The starting design was an antibody Fv docked against a translation elongation factor EFTu-like domain-containing protein, possibly just one domain of it. All structures were computed, and every verdict on binding came from a prediction of the interface, not a measurement.

Target sequence: MEEKIGEVTHYFGHIPAGIFKLAGTLKRGDKVHVKGATTDFTQEITSMQVDHKNVEEGKKGDEVGVEIDQKVRDGDEVFLVTQ

Starting design: VH: DVQLQESGPSLVKPSQTLSLTCSVTGDSITDDDYSWIRKFPGNRLEYMGYVDLEGDTNYNPSLKSRISITRDTSKNQYYLDLNSVTTEDTATYYCANLAQGYWGQGTLVTVSA VL: DIVLTQSPATLSVTPGNSVSLSCRASQSILRRLHWYQQKSHESPRLLIKFANKLQSGIPSRFSGSGSGTDFTLSINSVETEDFGMYFCQQSQELPLTFGGGTKLEIK

This is the structural model for those sequences.
């Protein structure tokens, strides 16, 4: 089961990290599926930052910094993967 | 499969410019950051710089204005120019996509009179 | 620049035994610490991203731990193919920096 919870708004390739603009709640430990024209992978969220601080959860409207397993592009969609 | 391959001269004289090419297949250099890394005798690795997906560069301040990284997106190649080399620039030079863990084979460049 | 200090510089081990390699950062790098293996005449091979994320194709005897400033690479039951150099690398700040390496050699 997948629910769209955000989209990618920026990519920092040297970390690597992405910024997700959230439309729902994302918690550390959640599994996400990132999808776009050139993007299709799943990963666990092992860390998140909001306003340069580590957080255990991001809320609707937040821009969260997330360490990413594979490269992403602006506009890629982020889905929360649930059982 | 992403593959990177360095090419260029193996011997450069002091005060000259060291110029290398990285040829990339299996990915577009406009889709990620691509780096130059070198390994000195004695196994010390040094980040030299990268060119990002938009063509902007970041350089290690230790190289100051001696370094230039450029690219040709139509050939899917990016380049290293290192000016005014000395024998201390003798190293194995790698091109790499650090985020995905792809490295070229490396090319030894010796700076010697 | 963020300095990564690896210890020990050389680690001698009999195959079958387990080892731990240390990497210490001069300031917090969160979990933005990556581990590479480099054998003679080969390019570096990425083993672990983000302190503990084992990369595809890397044997499960490799694992990583740590956050902040102190990081460990562990190899459970070392095999003869594991001998070589190990480097840590941080991506928290530019310039990217590497540790000085640990040489893993047969005892």
């Amino acid at each position: 089961m997948e629910e769209k919870i955000g989209e990618v708004t920026h990519y920092f390739g040297h970390i690597p990290a992405g910024i997700f603009k959230l439309a729902g709640t994302l918690k550390r430990g959640d599994k996400v599926h990132v999808k776009g024209a050139t993007t299709d992978f799943t990963q666990e969220i092992t860390s998140m930052q909001v306003d340069h601080k580590n957080v255990e959860e991001g809320k609707k409207g937040d821009e969260v910094g997330v360490e990413i397993d594979q490269k992403v592009r602006d506009g890629d969609e982020v889905f929360l993967v649930t059982q | 499969d992403v593959q990177l391959q360095e090419s260029g001269p193996s011997l450069v004289k002091p005060s000259q410019t060291l110029s290398l090419t990285c040829s990339v297949t299996g990915d577009s250099i406009t889709d990620d950051d691509y780096s130059w890394i070198r390994k000195f005798p004695g196994n010390r690795l040094e980040y030299m710089g990268y060119v990002d997906l938009e063509g902007d560069t970041n350089y290690n301040p230790s190289l100051k204005s001696r370094i230039s990284i450029t690219r040709d997106t139509s050939k899917n190649q990016y380049y290293l120019d290192l000016n005014s080399v000395t024998t201390e620039d003798t190293a194995t030079y790698y091109c790499a996509n650090l985020a995905q863990g792809y490295w070229g084979q490396g090319t030894l460049v010796t700076v010697s009179a | 620049d963020i300095v990564l200090t690896q210890s020990p510089a050389t680690l001698s081990v009999t195959p079958g035994n387990s080892v731990s390699l240390s990497c210490r950062a001069s300031q917090s790098i969160l979990r933005r610490l990556h581990w590479y293996q480099q054998k003679s005449h080969e390019s570096p091979r990425l083993l672990i991203k983000f302190a503990n994320k084992l990369q595809s194709g890397i044997p499960s005897r490799f694992s990583g731990s740590g956050s902040g400033t102190d990081f460990t690479l562990s190899i459970n039951s070392v095999e003869t193919e594991d001998f070589g150099m190990y480097f840590c690398q941080q991506s928290q700040e530019l310039p990217l920096t590497f540790g000085g390496g640990t040489k893993l050699e047969i005892k």

Numbering runs sequentially along each chain. Binder residues are marked VH or VL, and unmarked residues belong to the target.

The Fv gathered around the target's G13–P16 loop. VH D33, VH Y50 and VL L94 met H14, VL H34 and VL S91 hydrogen-bonded to the I15 backbone, and VL F50 lay against I15, P16 and E67. VH D32 and VH L53 touched Y11 on the preceding strand. Salt bridges joined VH D27 to K71, VH D31 to R73, VL R32 to E67 and VL K53 to D69.

## Mutant 1: VH L53->Y + VH E54->K

In CDR-H2, VH L53 rested on Y11, while VH E54 had no lasting contact. With both mutations included, the binder was predicted to outbind the starting design, and it became the working design.

The tyrosine packed against H10, Y11 and D74, hydrogen-bonding to H10, D74 and the Y11 backbone. The lysine touched H10 and formed a salt bridge with D74. A polar ring and a positive charge probably suited this partly acidic patch, though their shares could not be separated.

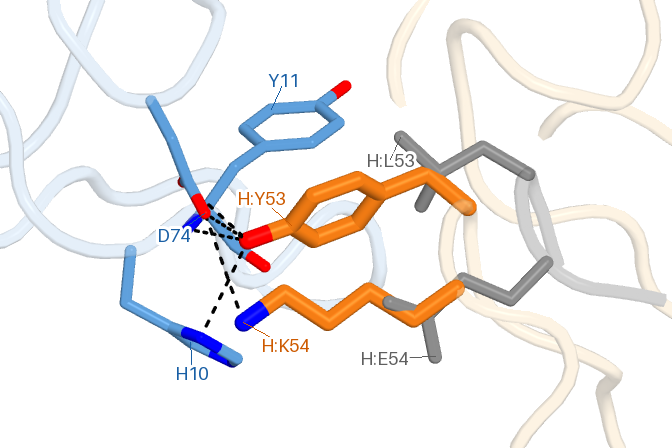
VH L53->Y + VH E54->K beside target H10, Y11 and D74, with old side chains gray, new ones orange and target residues blue. These views use one predicted model apiece and draw its polar contacts as dashes; the text counts only contacts that most of the models share.

## Mutant 2: VH A99->I

VH A99, in CDR-H3, sat against G13 and P16. In the isoleucine variant, modelled recognition of the target was poorer than in the working design, which was kept.

Isoleucine reached H14, I15 and P16 but left G13. So close to the target loop, extra bulk may have disturbed the fit more than it added useful packing.

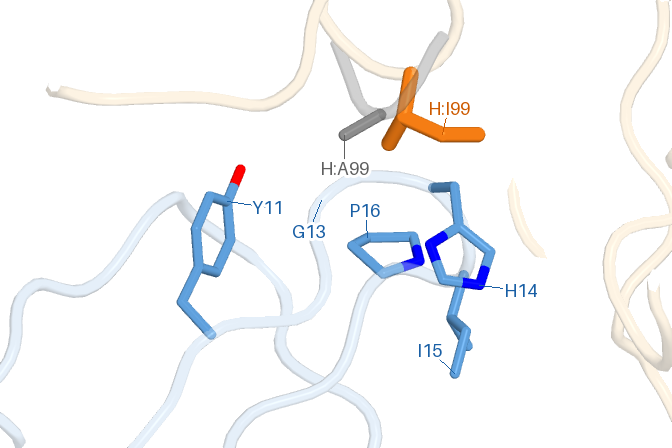
VH A99->I with target Y11 and the G13–P16 loop.

## Mutant 3: VH D31->Y + VL L30->E

VH D31 in CDR-H1 packed and paired with R73, and VL L30 in CDR-L1 only grazed Q49 and N54. Predicted target binding was enhanced, and both mutations entered the working design.

The tyrosine lay against R73 without the salt bridge, and VH Q100 came to touch K71. The glutamate hydrogen-bonded to N54, although it sat near the like-charged E67. A polar side chain plausibly served that edge better than leucine, but neither mutation was tested alone.

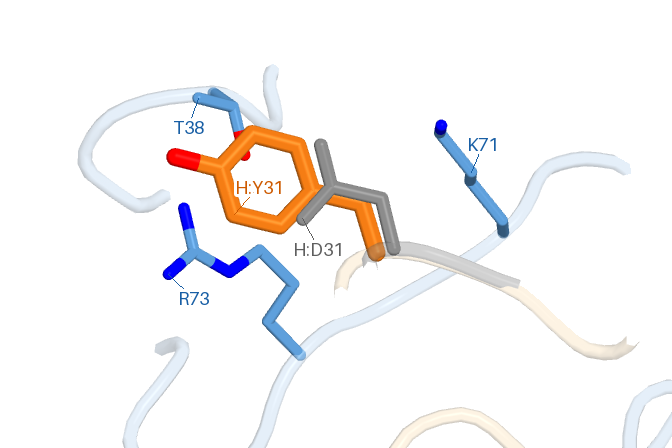
VH D31->Y with target T38, K71 and R73.

## Mutant 4: VH D33->E + VL R32->G

VH D33 touched G13 and bonded to its backbone, while VL R32 covered I15 and paired with E67. This binder was expected to bind about as avidly as the working design, and was not adopted.

Glycine made no lasting contact, but the longer glutamate added packing and hydrogen bonds to H14, which lost its bond to VH Y50. VL E30, VL R31 and VL K53 picked up Q49, E67 and T46, respectively. These gains may have offset the missing arginine.

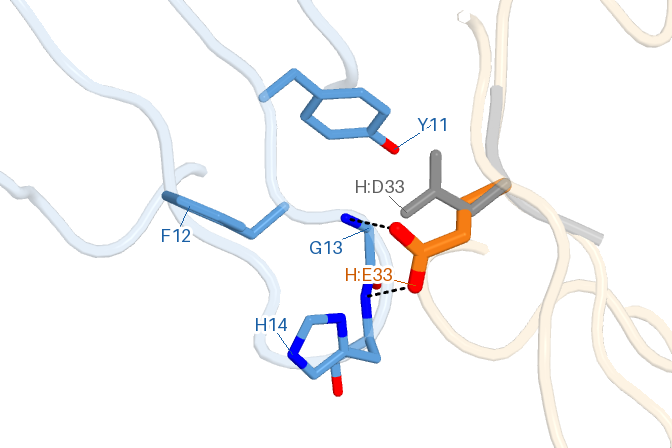
VH D33->E with target Y11, F12, G13 and H14.

## Mutant 5: VH A99->L + VL R31->L

VH A99 touched G13 and P16, whereas VL R31 had no steady partner. The variant showed sharply reduced predicted binding and was dropped.

Like isoleucine before it, VH L99 contacted H14, I15 and P16 instead of G13, and VH Q100 lost K71. VL L31 found no partner. Crowding at VH 99 again seemed likely, though removing a positive charge from this loop may also have mattered.

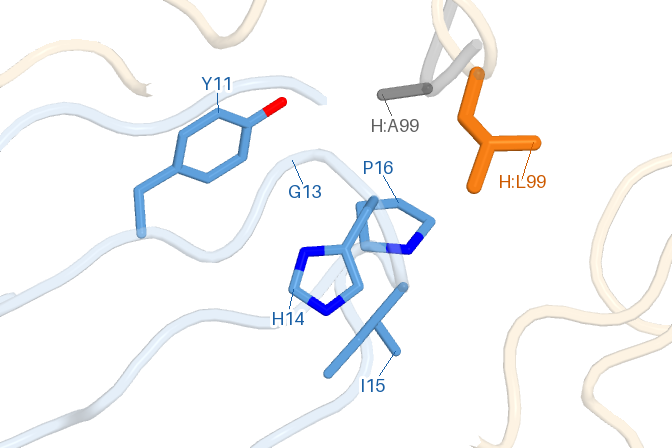
VH A99->L with target Y11 and the G13–P16 loop.

## Mutant 6: VH D32->E + VL R31->G

VH D32 hydrogen-bonded to Y11 and packed against Y11 and K71, while VL R31 made no stable contact. With this pair included, the binder was predicted to underperform the working design, which stayed.

The glutamate kept K71 but lost Y11, and the glycine touched nothing steadily. The VL E30 bond to N54 and the VH Q100 contact with K71 also disappeared. Aspartate's shorter reach may have been what fitted Y11, although glycine could also have loosened CDR-L1.

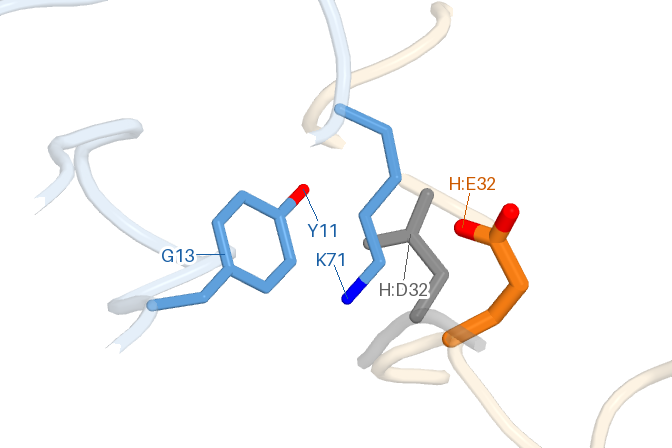
VH D32->E with target Y11, G13 and K71.

## Mutant 7: VH D32->Y

The same aspartate, lying against Y11 and K71, was now replaced alone. In the tyrosine variant, computed recognition was far poorer than in the working design, and the mutation was discarded.

The complex could not be modelled reliably, so no new contacts could be read. Together with the glutamate result, this suggested a position suited to a short acidic side chain.

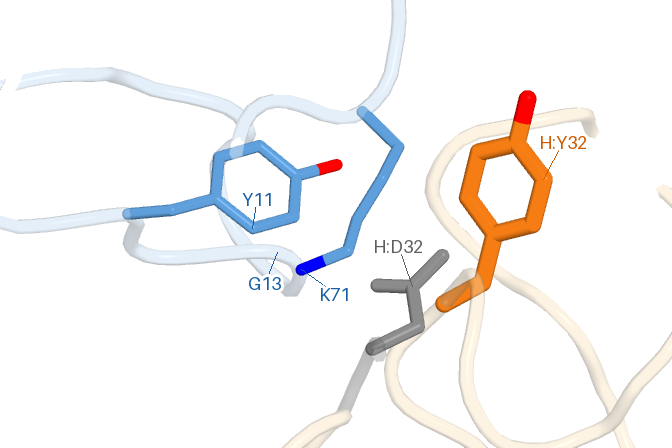
VH D32->Y with target Y11, G13 and K71.

## Mutant 8: VH D33->K + VH Y50->I

VH D33 bonded to the G13 backbone, and VH Y50 in CDR-H2 both packed and hydrogen-bonded with H14. Predicted target binding was greatly diminished, and neither mutation was kept.

Again no trustworthy pose emerged. Lysine cannot accept a hydrogen bond through its side chain as aspartate or glutamate can, and isoleucine offers histidine no ring, so either could have unsettled the hold on the loop.

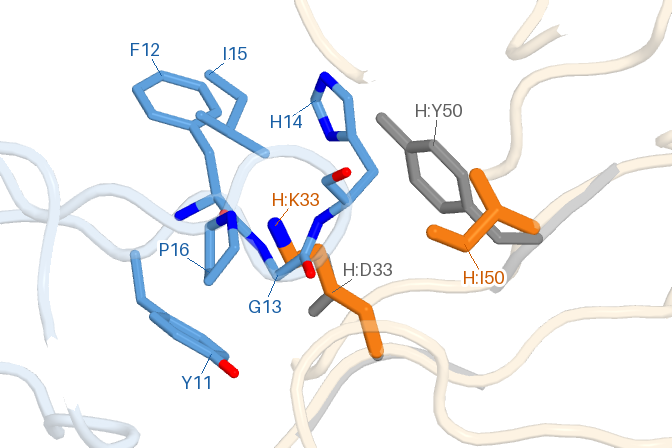
VH D33->K + VH Y50->I, laid onto the earlier design's pose, with target Y11 through P16.

## Mutant 9: VH Y31->A

VH Y31 lay against R73. The binder with alanine there was expected to bind about as avidly as the working design, which retained the tyrosine.

Alanine only brushed K71, and VH Q100 lost its contact with that lysine. The ring on R73 apparently contributed little, hinting that the gain in mutant 3 came from VL E30 or from removing the aspartate.

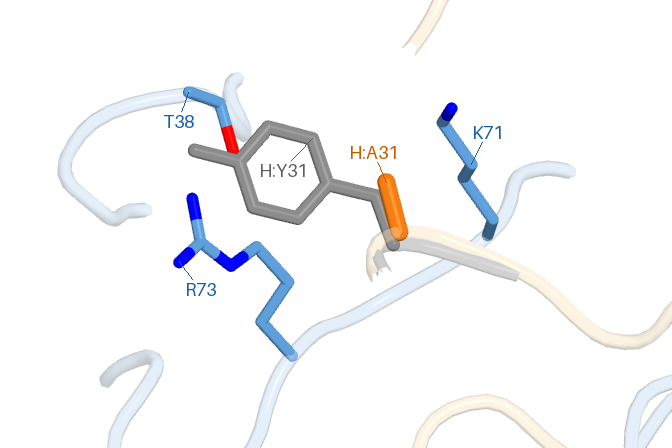
VH Y31->A with target T38, K71 and R73.

## Mutant 10: VH Y50->N + VL R32->M

VH Y50 held H14, and VL R32 spanned I15 and E67. The variant showed much weaker modelled binding and was set aside.

Asparagine scarcely reached H14. Methionine touched E67 without a charge to offer, and VL K53 formed a salt bridge there instead. Since losing the arginine had been tolerated in mutant 4, the missing ring on H14 was the likelier cause, though it was not isolated.

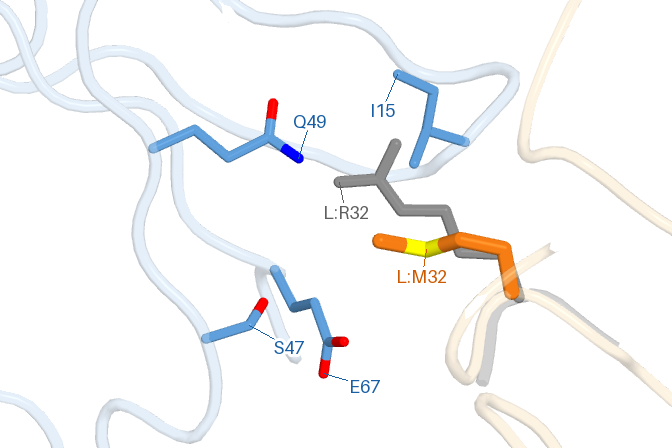
VL R32->M with target I15, S47, Q49 and E67.

## Mutant 11: VH Y31->D + VL F50->V

VH Y31 touched R73, and VL F50 in CDR-L2 covered I15, P16 and E67. With these mutations included, the binder was predicted to fall far short of the working design, which stood.

Aspartate restored the R73 salt bridge, and its backbone bonded to K71. Valine lost I15 and barely reached P16 or E67, while VH A99 also lost P16. Uncovering the nonpolar I15–P16 pair probably cost much, though a penalty from the aspartate could not be excluded.

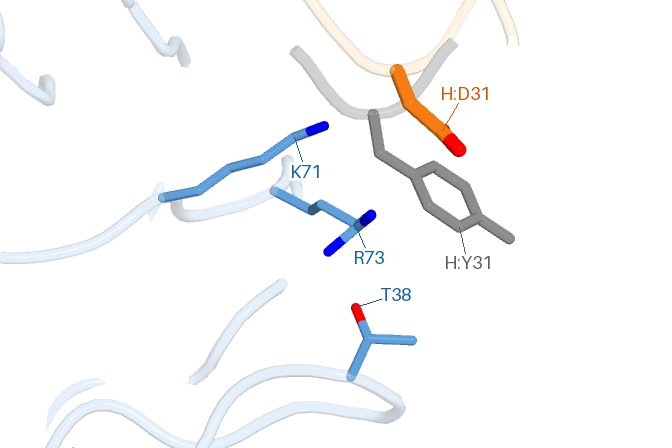
VH Y31->D with target T38, K71 and R73.

## Mutant 12: VH D27->T + VL F50->W

VH D27 in CDR-H1 paired with K71, and VL F50 lay over I15, P16 and E67. In this variant, predicted recognition was far poorer than in the working design, and it was not carried forward.

Threonine lost hold of K71. Tryptophan kept all the phenylalanine's partners and added a bond to the P16 backbone, but the E67 salt bridge passed from VL R32 to VL K53. The lost charge pair at K71, a ring too large for its place, or both could have been responsible.

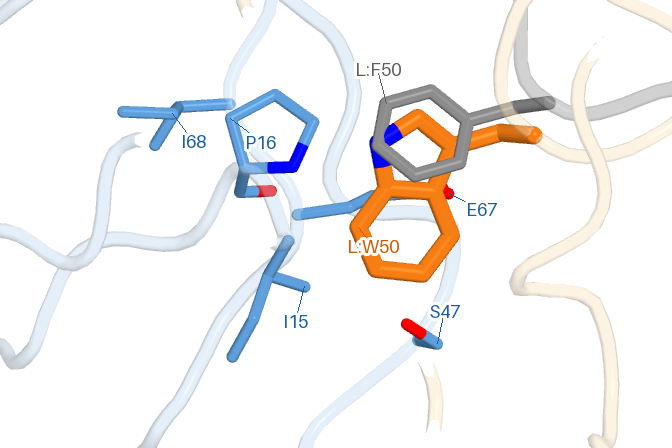
VL F50->W with target I15, P16, S47, E67 and I68.

## Mutant 13: VH Y31->D + VL S91->M

VH Y31 rested on R73, while VL S91 in CDR-L3 touched I15 and bonded to its backbone. Computed target binding was greatly diminished, and the working design was unchanged.

Aspartate again paired with R73. Methionine touched I15 without the hydrogen bond, while VH Y50 lost its bond to H14 and both VH D32 and VH Q100 left K71. The long side chain may have displaced the target loop, although the aspartate's share remained unknown.

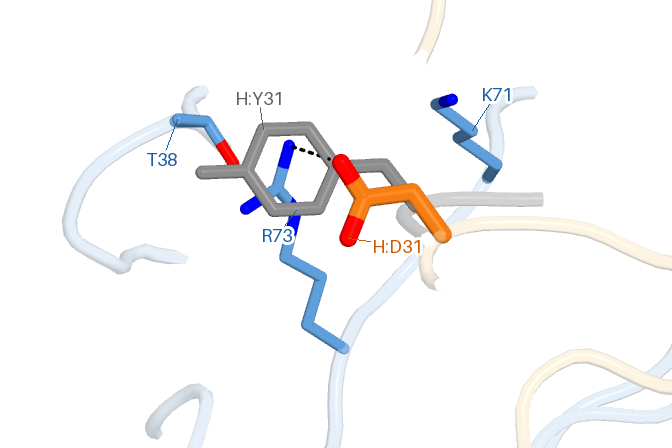
VH Y31->D with target T38, K71 and R73.

## Mutant 14: VH Y31->D + VH Y53->L

Both positions reverted to their starting residues, with VH Y31 having touched R73 and VH Y53 having engaged H10, Y11 and D74. The binder was expected to bind less avidly than the working design, so both tyrosines stayed.

The R73 salt bridge returned, but leucine merely grazed Y11. VH K54 lost its salt bridge to D74, and VL E30 its bond to N54. This fitted the idea that VH Y53 anchored its patch and helped position the neighbouring lysine, without isolating its effect.

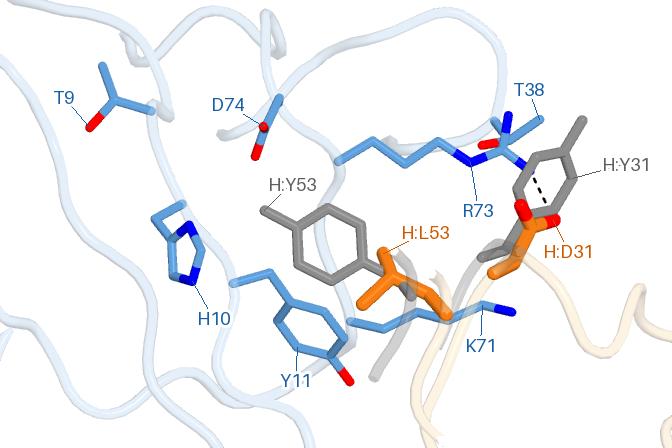
VH Y53->L + VH Y31->D with target T9, H10, Y11, T38, K71, R73 and D74.

## Mutant 15: VL S91->V + VL L94->Q

In CDR-L3, VL S91 bonded to the I15 backbone and VL L94 leaned on H14. The variant showed essentially unchanged predicted binding and was not adopted.

Valine kept the I15 packing without the bond. Glutamine and VH D33 now hydrogen-bonded to H14, VH Y50 no longer did, and VH D32 gained a salt bridge to K71. The serine's bond therefore seemed replaceable, at least with a small substitute and new polar contacts nearby.

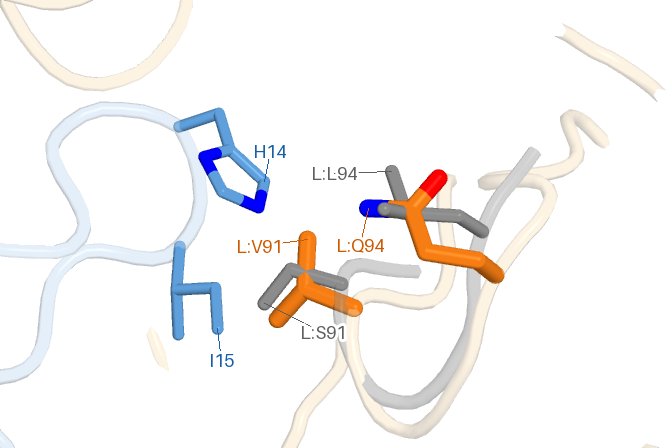
VL S91->V + VL L94->Q with target H14 and I15.

## Mutant 16: VH Q100->W

VH Q100, in CDR-H3, touched only K71. With tryptophan included, the binder was predicted to outbind the working design, and it took over that role.

The indole packed against P16 and the I68–K71 stretch and hydrogen-bonded to Y11. VH D32 gained a salt bridge to K71 and the VH Y31 backbone bonded to the same residue, while VH A99 left G13. This lone mutation probably filled space that glutamine had left open between the two target loops.

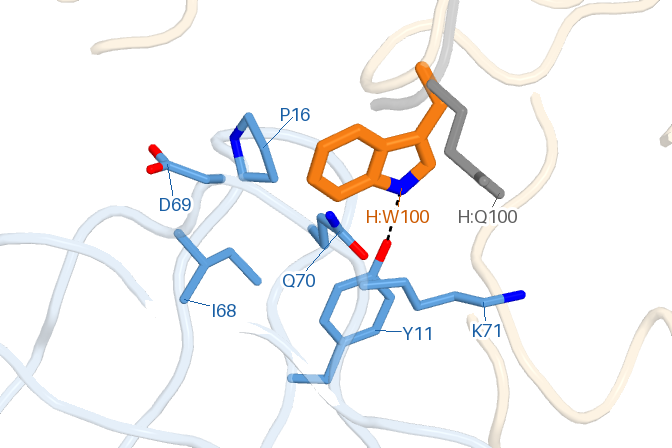
VH Q100->W with target Y11, P16, I68, D69, Q70 and K71.

## Mutant 17: VH K54->T + VL L96->Q

In the updated working design, VH K54 touched H10 and VL L96 in CDR-L3 packed against H14. In this variant, modelled recognition was poorer, and both residues were left as they were.

Threonine made no lasting contact. Glutamine bonded to the H14 backbone, but VL H34 lost its bond to the I15 backbone. The new bond apparently did not repay the losses, which could not be apportioned between the mutations.

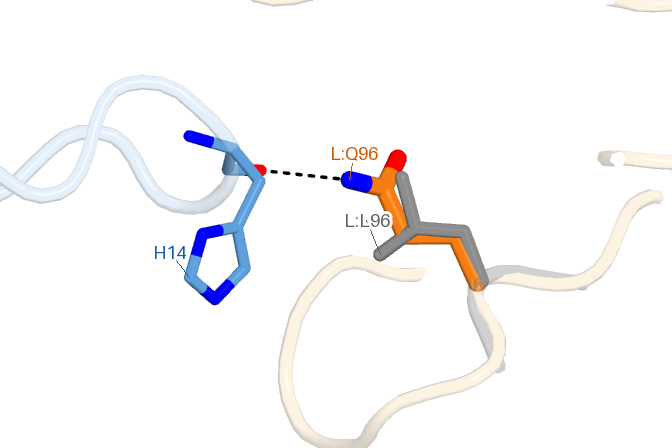
VL L96->Q with target H14.

## Mutant 18: VL R32->V + VL S91->I

Both residues touched I15, with VL R32 also pairing with E67 and VL S91 bonding to the I15 backbone. Predicted target binding was greatly diminished, and the pair was rejected.

Valine lost both of the arginine's partners. Isoleucine pressed on H14 and I15, and the bond to H14 shifted from VH Y50 to VH D33. Glycine at VL 32 and valine at VL 91 had each been tolerated in other pairings, so the larger residue at VL 91, or losing both polar contacts together, may have been too much.

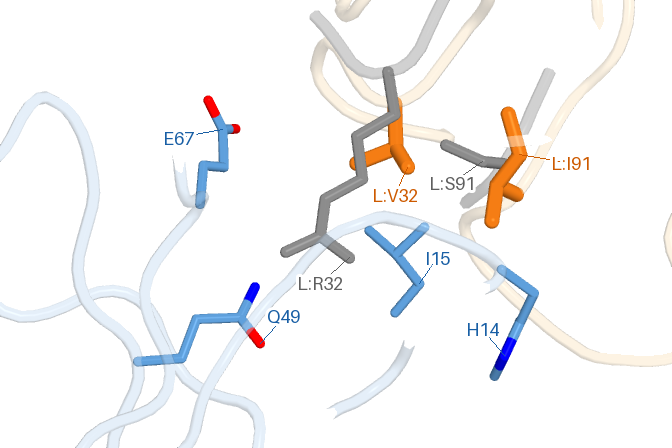
VL S91->I + VL R32->V with target H14, I15, Q49 and E67.

## The final design

The best design was mutant 16, carrying VH D31->Y + VH L53->Y + VH E54->K + VH Q100->W + VL L30->E. It was predicted to bind far better than the starting design, with a confidently modelled interface.

Final design: VH: DVQLQESGPSLVKPSQTLSLTCSVTGDSITYDDYSWIRKFPGNRLEYMGYVDYKGDTNYNPSLKSRISITRDTSKNQYYLDLNSVTTEDTATYYCANLAWGYWGQGTLVTVSA VL: DIVLTQSPATLSVTPGNSVSLSCRASQSIERRLHWYQQKSHESPRLLIKFANKLQSGIPSRFSGSGSGTDFTLSINSVETEDFGMYFCQQSQELPLTFGGGTKLEIK

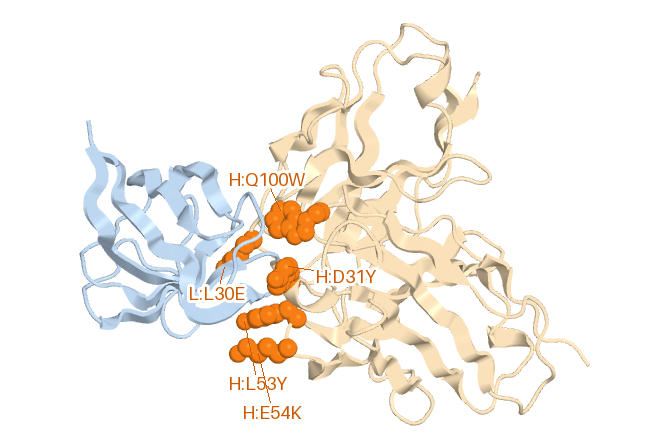
The whole final complex, with the target pale blue, the binder pale orange and side chains that differ from the start as orange spheres.

## What the target wanted

The predictions favored a close fit around the G13–P16 loop, extended by aromatic residues that could also hydrogen-bond. The clearest gain was tryptophan at VH 100, joining Y11, P16 and I68–K71. Tyrosine at VH 53, with lysine beside it, suited the H10, Y11 and D74 patch. The loop itself appeared to prefer tyrosine at VH 50 against H14 and phenylalanine at VL 50 over I15 and P16, though both were changed only in paired mutants.

Among polar positions, the predictions favored a short aspartate at VH 32 for Y11 and K71, and an acid at VH 33 by the loop backbone. The final design also kept VH D27 on K71, VL E30 on N54, and positive charges facing the acidic target residues: VL R31 and VL R32 at E67, and VL K53 at D69. VH 31 accepted tyrosine or alanine, and restoring its salt bridge to R73 never accompanied a gain.

The changes to avoid, by these predictions, were enlarging VH A99 or VH D32, going beyond valine in size at VL 91, and stripping the rings from VH 50 or VL 50. Added bulk seemed to help where the target left room, and to hurt where the binder already lay close.